Engineer: The target is UPF0235 protein EPA93_37290, from Chloroflexota: MQITIRVIPRSSRNTLEWEQGQLKARLTAAPVDGAANAALLALLAERLALPRRSIRLVHGATGRQKVVSLEGLSPEEVEQRVKQSKIKR

The starting antibody Fv, with each chain numbered sequentially, is: VH: QVQLVQSGAEVKKPGASVKVSCKASGYTFTIFYIEWVRQAPRQGLEWMGEILPRTGNTRLNQKFKDRVTMTRDTSTSTVYMELSSLRSEDTAVYYCAREDAYGHLDYWGQGTLVTVSS VL: DIVMTQTPLSLSVTPGQPASISCRSSQSLVFSDGYTPLYWYLHKPGQPPQLLIYEASNRDSGVPDRFSGSGSGTDFTLKISRVEAEDVGVYYCMQADPYTITFGGGTKVEIK

A model of the two together, with the target as the first chain:
Amino acid sequence: MQITIRVIPRSSRNTLEWEQGQLKARLTAAPVDGAANAALLALLAERLALPRRSIRLVHGATGRQKVVSLEGLSPEEVEQRVKQSKIKR
Amino acid sequence: QVQLVQSGAEVKKPGASVKVSCKASGYTFTIFYIEWVRQAPRQGLEWMGEILPRTGNTRLNQKFKDRVTMTRDTSTSTVYMELSSLRSEDTAVYYCAREDAYGHLDYWGQGTLVTVSS
Amino acid sequence: DIVMTQTPLSLSVTPGQPASISCRSSQSLVFSDGYTPLYWYLHKPGQPPQLLIYEASNRDSGVPDRFSGSGSGTDFTLKISRVEAEDVGVYYCMQADPYTITFGGGTKVEIK
């Protein structure tokens, strides 16, 4: 399934929040080529308990709105796992 | 400019261990997976496993699971692959490579020749 | 484990002639959204492997258009429409499922 994520780079910590049907990611990584993208995918893999390669960037390599593909999860499962996650970074 | 620089060639006896290093520069080390791939003489490429430097989490090829340890040192931006109980068939060039956000192995180290001989 | 089988093991090609390399996986590589994690690499002596094709059919940046990839599911093909001297090396298909990476056995391409 594909999901749109709003990314906020250069944050004080890595967080993943479900807000009003949209996934928001705060990343400590700088907004430079590839760094924010790699940080986002690593965060998703850790917080959703998914293999890294089941998650891939589809659109928005340079933008704050990114589309990612998640193999093996429904939107409801994503929301549930985000709300249950307690992993800090 | 992204760069992966590996440690030098090694000659080992059967039963020994080898630890190959891969020092990364030019990018945010902690957030990109590093893959380890080897190539024995006149043979194909063989994936050994991967590590995420931020967490130290690994995923290993089952063929090597009991003999391979992958670690990292975030203070020096370096990953390590250690292969134990060496056999002559472990003679190979060992590569580290970075996986990008699209799943591409986009930057590779120069390779480290490990020779295992009696 | 996914097994990747390449054929042929080697090709000797007259310059300017086409070449075709087959790669077969033991399992379908297609994700539920149609994504296919199938890659083609060229490995020349003394150089790291170079990506040619990603997602079965997309050329990487800077790869000449004489290279093309096709296939889906379990059967994949790399074609070189006109082989040139710089194309000599060993070609590998690679799959990257969620848990593992597997290379094919390789196909050595050389000029007659």

Analyst: All structures and binding effects here come from computation, not measurement.

Engineer: Does heavy L52N favour binding or disfavour it?

Analyst: It strongly disfavours it in the prediction. Heavy Leu52, in CDR-H2, has no consistent target contact, and the asparagine variant cannot be placed reliably, so contacts don't explain the loss. Leucine may help support the loop.

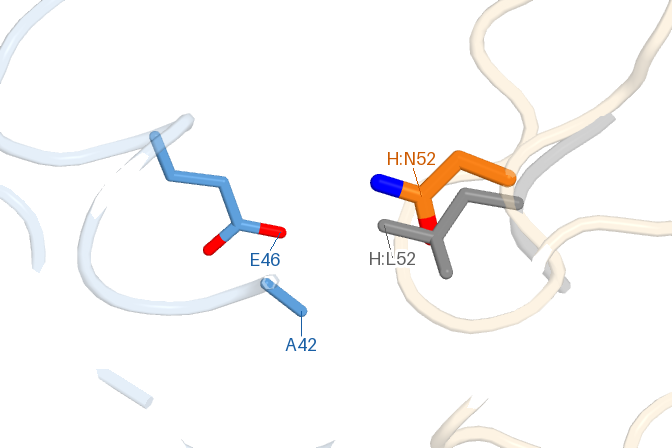
Heavy L52N is overlaid on the parent's pose near target Ala42 and Glu46, with the old side chain gray, the new one orange and target residues blue. Dashes in these pictures mark polar contacts in a single prediction; some don't hold up in repeat predictions, and the text doesn't count them.

Engineer: True or false: light D33G strengthens binding to the target.

Analyst: False; predicted binding gets weaker. Light Asp33, in CDR-L1, forms a salt bridge with target Arg56 and a hydrogen bond to target Ser69, both on strands. The variant's pose is uncertain, but glycine has no side chain to supply either interaction.

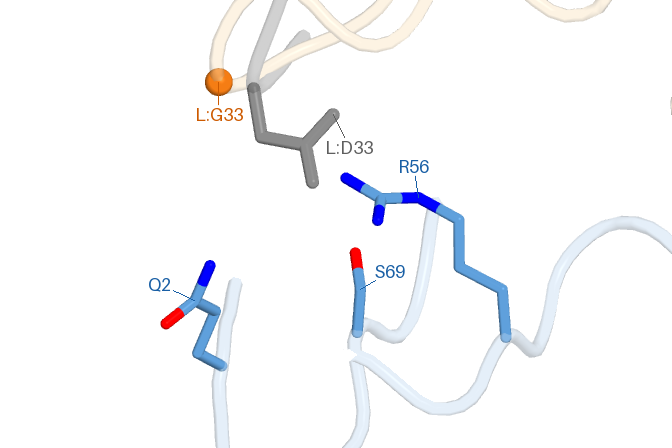
Light D33G is shown with target Gln2, Arg56 and Ser69.

Engineer: Does light A96Y strengthen or weaken the complex with the target?

Analyst: It does neither, as modelled. Light Ala96 in CDR-L3 only grazes target Arg53. Tyrosine rests against that arginine, and heavy Leu52 gains contact with target Ala42. The extra packing brings no evident benefit, so the parent sequence stays.

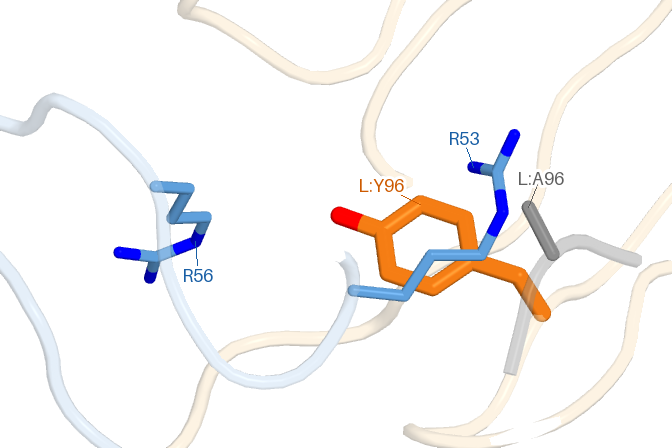
Light A96Y is shown with target Arg53 and Arg56.

Engineer: Does light D33Q favour binding or disfavour it?

Analyst: Disfavours it, by the prediction, and no dependable pose emerges. Glutamine can still form hydrogen bonds, but it is longer than aspartate and neutral, which suggests that the charge pairing with target Arg56 matters.

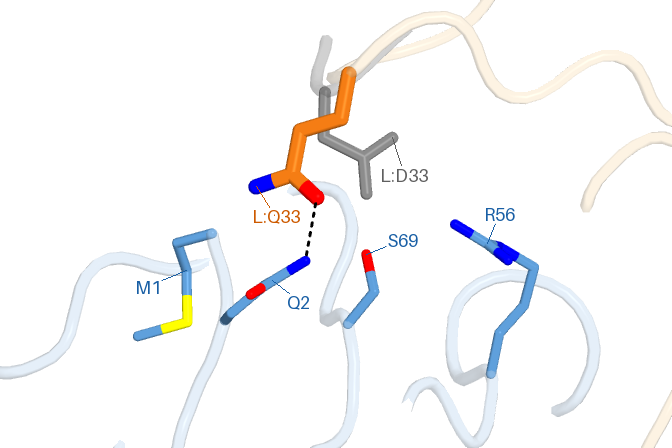
Light D33Q appears beside target Met1, Gln2, Arg56 and Ser69.

Engineer: True or false: light Y35D strengthens binding.

Analyst: False; computed binding gets much weaker. Light Tyr35 in CDR-L1 lies against target Arg56, while the aspartate variant has no trustworthy placement. An aromatic ring offers arginine a broad surface, which a small carboxylate probably cannot replace despite its complementary charge.

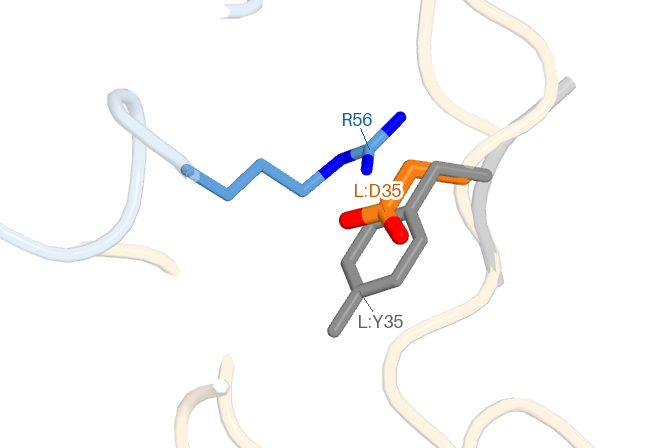
Light Y35D is overlaid on the parent's pose beside target Arg56.

Engineer: Does heavy D100E strengthen or weaken the complex?

Analyst: Neither, in the model. Heavy Asp100 in CDR-H3 has a backbone hydrogen bond with target Arg52, whereas glutamate keeps the charge but makes no lasting contact. That bond seems dispensable. The substitution is not kept.

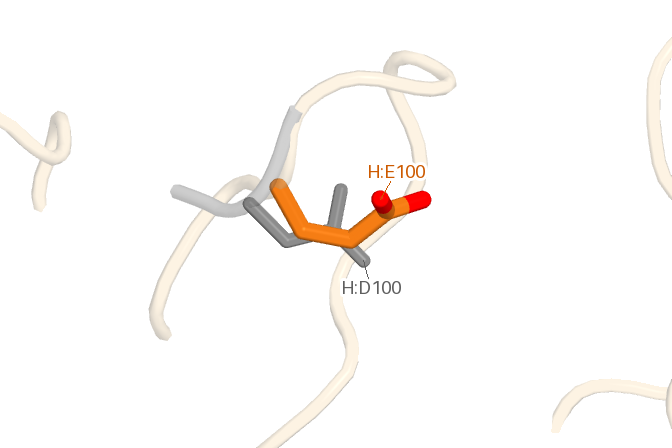
Heavy D100E is shown with no target residue near enough to draw.

Engineer: Does heavy D100R favour binding or disfavour it?

Analyst: It is predicted to disfavour it sharply, leaving the pose unresolved. Since glutamate is tolerated without the backbone bond, charge reversal is the likelier cause. Arginine would bring a positive group to a loop facing target Arg52.

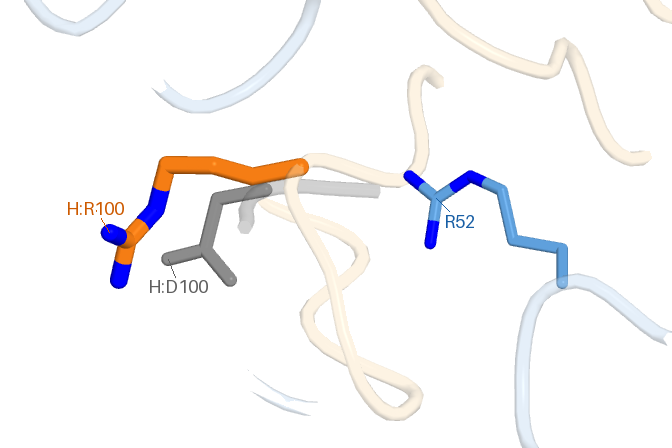
Heavy D100R is shown with target Arg52.

Engineer: True or false: light D33Y strengthens binding.

Analyst: False; binding is expected to weaken, and the new contacts are unclear. Glycine, glutamine and tyrosine all remove a negative charge close to target Glu71, yet all fare worse. Aspartate's bonds to target Arg56 and Ser69 apparently outweigh any repulsion.

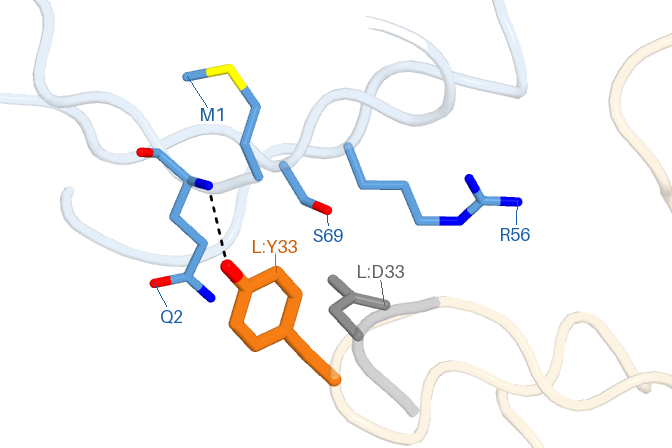
Light D33Y appears with target Met1, Gln2, Arg56 and Ser69.

Engineer: Does heavy E50D strengthen or weaken the complex?

Analyst: Weakens it, as computed. Heavy Glu50 in CDR-H2 forms a salt bridge with Arg53 on a target helix. Aspartate has the same charge but is one methylene shorter, so it may not reach, though the variant's pose is too uncertain to confirm that.

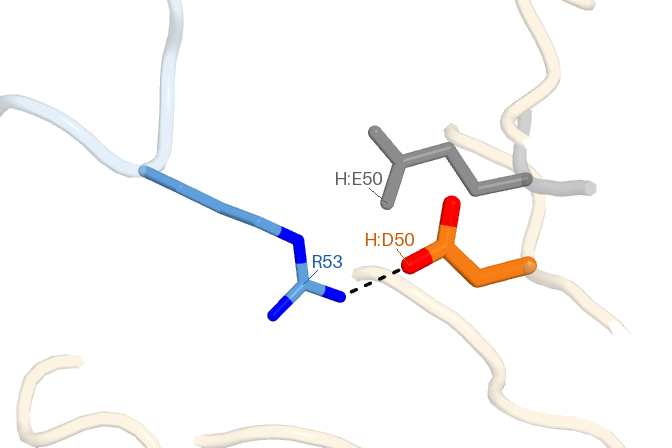
Heavy E50D is shown with target Arg53.

Engineer: Does light D97G favour binding or disfavour it?

Analyst: Favours it in the prediction, and this variant becomes the parent sequence. Both aspartate and glycine at this CDR-L3 position make a backbone hydrogen bond with target Arg53, so the contacts leave the gain unexplained. Glycine's flexibility might let the loop settle more comfortably.

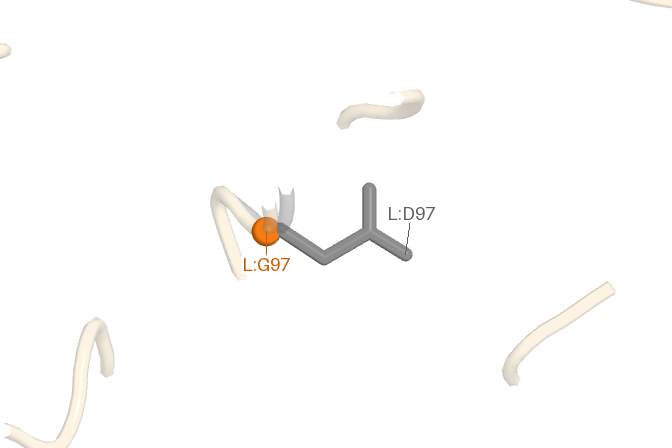
Light D97G is shown with no target residue within drawing range.

Engineer: True or false: light Y35E, made on that new parent sequence, strengthens binding.

Analyst: False; modelled binding falls steeply, with no reliable pose. Glutamate reaches farther than aspartate, yet it also makes a poor replacement for the ring against target Arg56. Both acids might additionally repel nearby light Asp33.

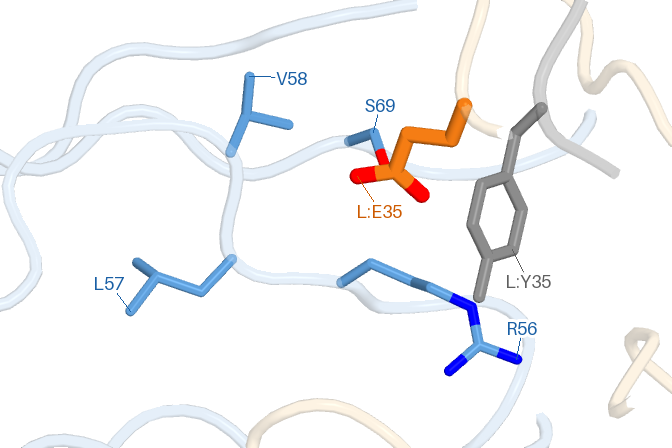
Light Y35E appears with target Arg56, Leu57, Val58 and Ser69.

Engineer: Does heavy E35D strengthen or weaken the complex?

Analyst: It is predicted to do neither, so heavy Glu35 stays. Either acid at this CDR-H1 position forms the salt bridge with target Arg53. Shortening the side chain seems easier to accommodate here than at heavy Glu50, although both engage the same arginine.

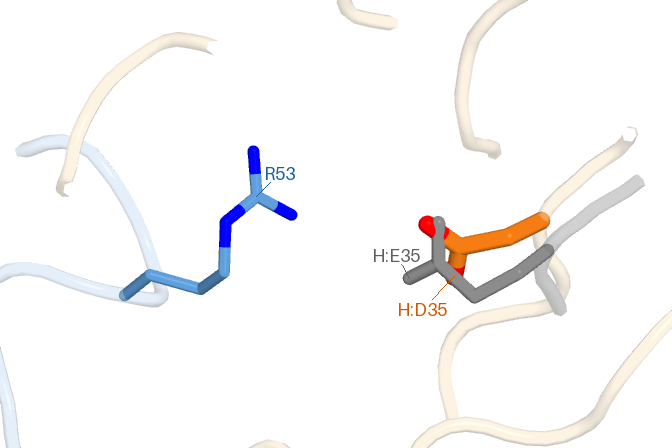
Heavy E35D is shown with target Arg53.

Engineer: Does light F31V favour binding or disfavour it?

Analyst: Disfavours it heavily, according to the model. Light Phe31 in CDR-L1 sits against Glu71 in a target loop. The valine variant's contacts cannot be assigned, but its short, branched side chain probably cannot cover the surface that the ring does.

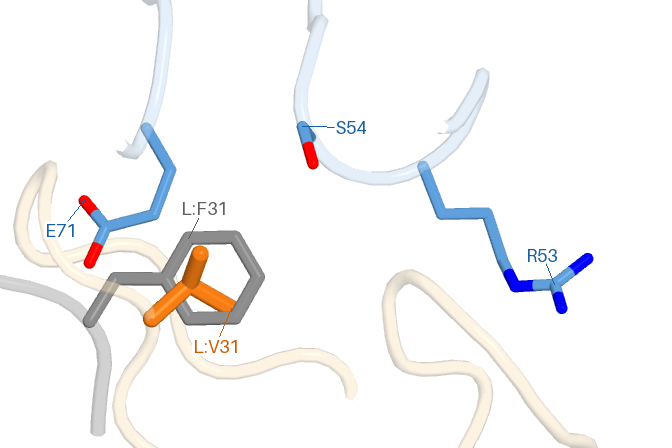
Light F31V is overlaid on the parent's pose near target Arg53, Ser54 and Glu71.

Engineer: True or false: light F31T strengthens binding.

Analyst: False; predicted binding is far weaker, and the placement is again doubtful. Threonine resembles valine in shape but carries a hydroxyl. With both polar and nonpolar replacements faring badly, the ring's size and reach toward target Glu71 look important.

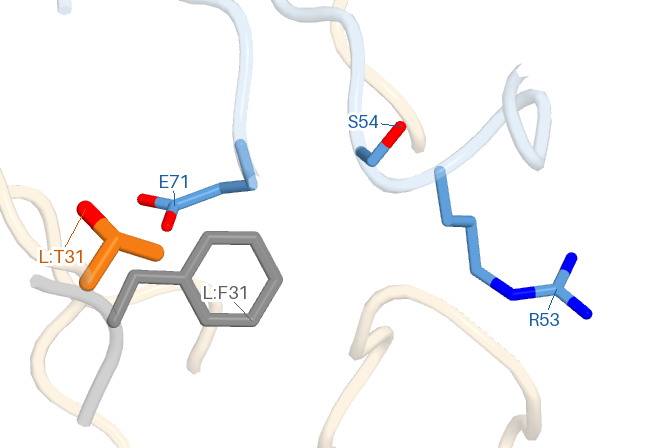
Light F31T appears with target Arg53, Ser54 and Glu71.

Engineer: Does heavy G103Y strengthen or weaken the complex?

Analyst: Strengthens it greatly in the prediction, and it joins light D97G in the parent sequence. Heavy Gly103 in CDR-H3 hardly reaches target Arg52. Tyrosine packs against target Arg52, Arg53 and Ile55 and hydrogen-bonds to the backbone of Arg52 and Ile55. Heavy Glu35, Glu50 and Glu99 each gain a salt bridge with target Arg52.

Meanwhile, backbone hydrogen bonds disappear between heavy Asp100 and target Arg52, and from light Gly97 and Tyr99 to target Arg53. The ring plausibly fills unused space and helps position target Arg52 among the acids, more than repaying those losses.

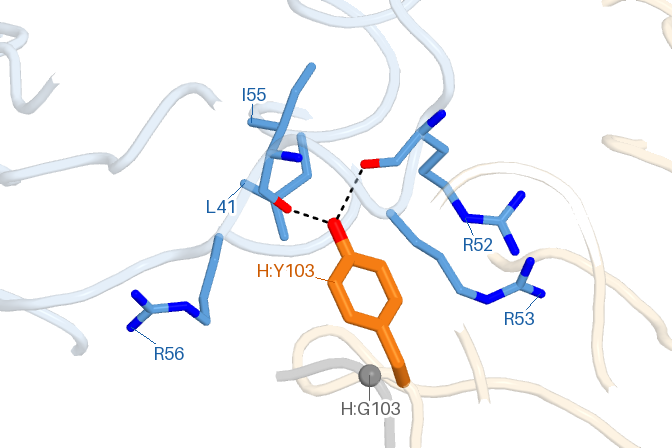
Heavy G103Y is shown with target Leu41, Arg52, Arg53, Ile55 and Arg56.

Engineer: Does light P98Q favour binding or disfavour it?

Analyst: Strongly disfavours it, as computed. Light Pro98 in CDR-L3 rests on target Pro51, whereas glutamine finds no stable contact. The pose shifts, and light Tyr99 also loses its packing against target Pro51. Proline's rigid ring probably shapes the loop so that both residues meet the target.

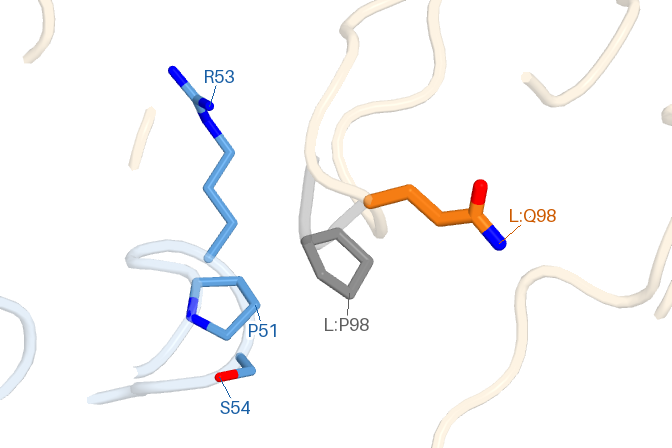
Light P98Q appears with target Pro51, Arg53 and Ser54.

Engineer: True or false: light G97S strengthens binding.

Analyst: False; predicted binding is essentially unchanged, and glycine stays. Both residues only brush target Arg53, though light Pro98 gains contact with target Ser54 in this step. Tolerance of serine suggests that the earlier gain could reflect removing aspartate more than adding flexibility, although the parent sequence has changed since then.

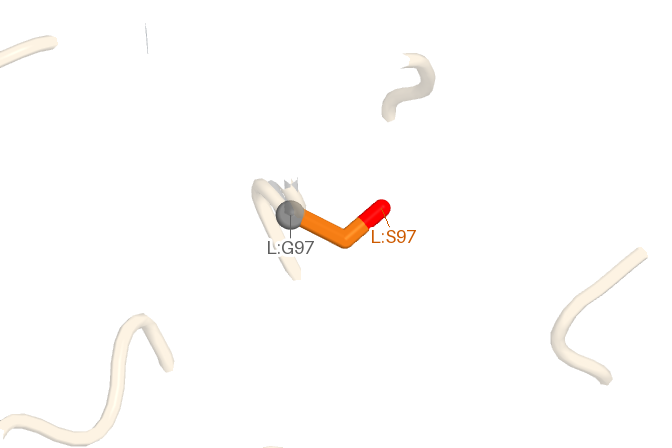
Light G97S is shown with no target residue close enough to include.

Engineer: Does light S32H strengthen or weaken the complex?

Analyst: Neither, as modelled, so it is not kept. Light Ser32 in CDR-L1 hydrogen-bonds to target Glu71 through both backbone and side chain. Histidine preserves those bonds and adds packing on the same residue, with no apparent advantage.

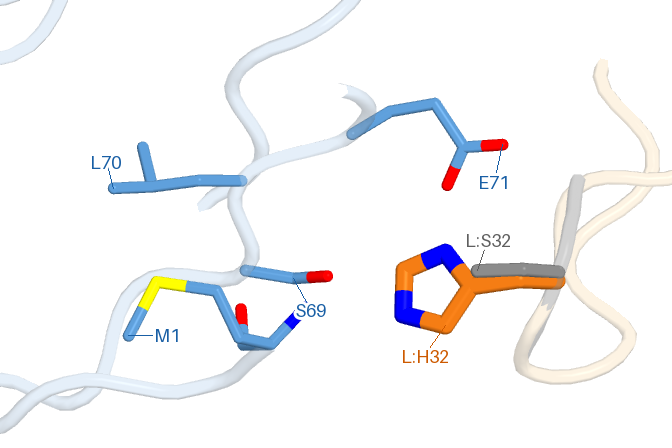
Light S32H appears with target Met1, Ser69, Leu70 and Glu71.

Engineer: Which design ranks best overall?

Analyst: The one carrying light D97G/heavy G103Y. Its predicted binding is far better than the starting design's, with moderate confidence in the modelled interface. Its sequence is: VH: QVQLVQSGAEVKKPGASVKVSCKASGYTFTIFYIEWVRQAPRQGLEWMGEILPRTGNTRLNQKFKDRVTMTRDTSTSTVYMELSSLRSEDTAVYYCAREDAYYHLDYWGQGTLVTVSS VL: DIVMTQTPLSLSVTPGQPASISCRSSQSLVFSDGYTPLYWYLHKPGQPPQLLIYEASNRDSGVPDRFSGSGSGTDFTLKISRVEAEDVGVYYCMQAGPYTITFGGGTKVEIK

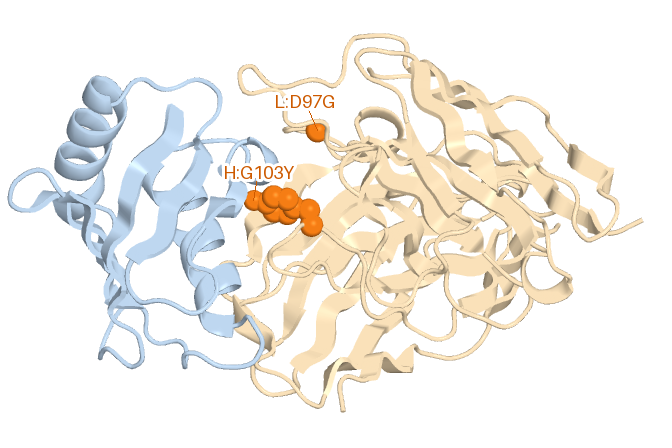
The whole final complex shows the target in pale blue, the binder in pale orange and the side chains that differ from the start as orange spheres.

Engineer: What does this target want from a binder?

Analyst: The predictions favour surrounding target Arg52 and Arg53 with acids and aromatic packing. That means tyrosine at heavy 103, which also bonds to the target backbone, alongside heavy Glu35, Glu50 and Glu99. Heavy 50 prefers glutamate's length, while heavy 35 accepts either acid, at least before the tyrosine is added.

On the light chain, they favour Asp33 for target Arg56 and Ser69, aromatic rings at light 35 and 31 for target Arg56 and Glu71 respectively, and proline at light 98 against target Pro51. Light 97 suits a small neutral residue, and light 32 can bond to target Glu71 with serine or histidine. Heavy Ile31 and Phe32 cover the target's helical alanines and heavy Arg54 pairs with target Glu46, though no step tests these.

The predictions argue against arginine at heavy 100, asparagine at heavy 52, acids at light 35, small branched residues at light 31, and giving up light Asp33 or Pro98. Even beside a target arginine, an acid is not automatically a good replacement for a ring.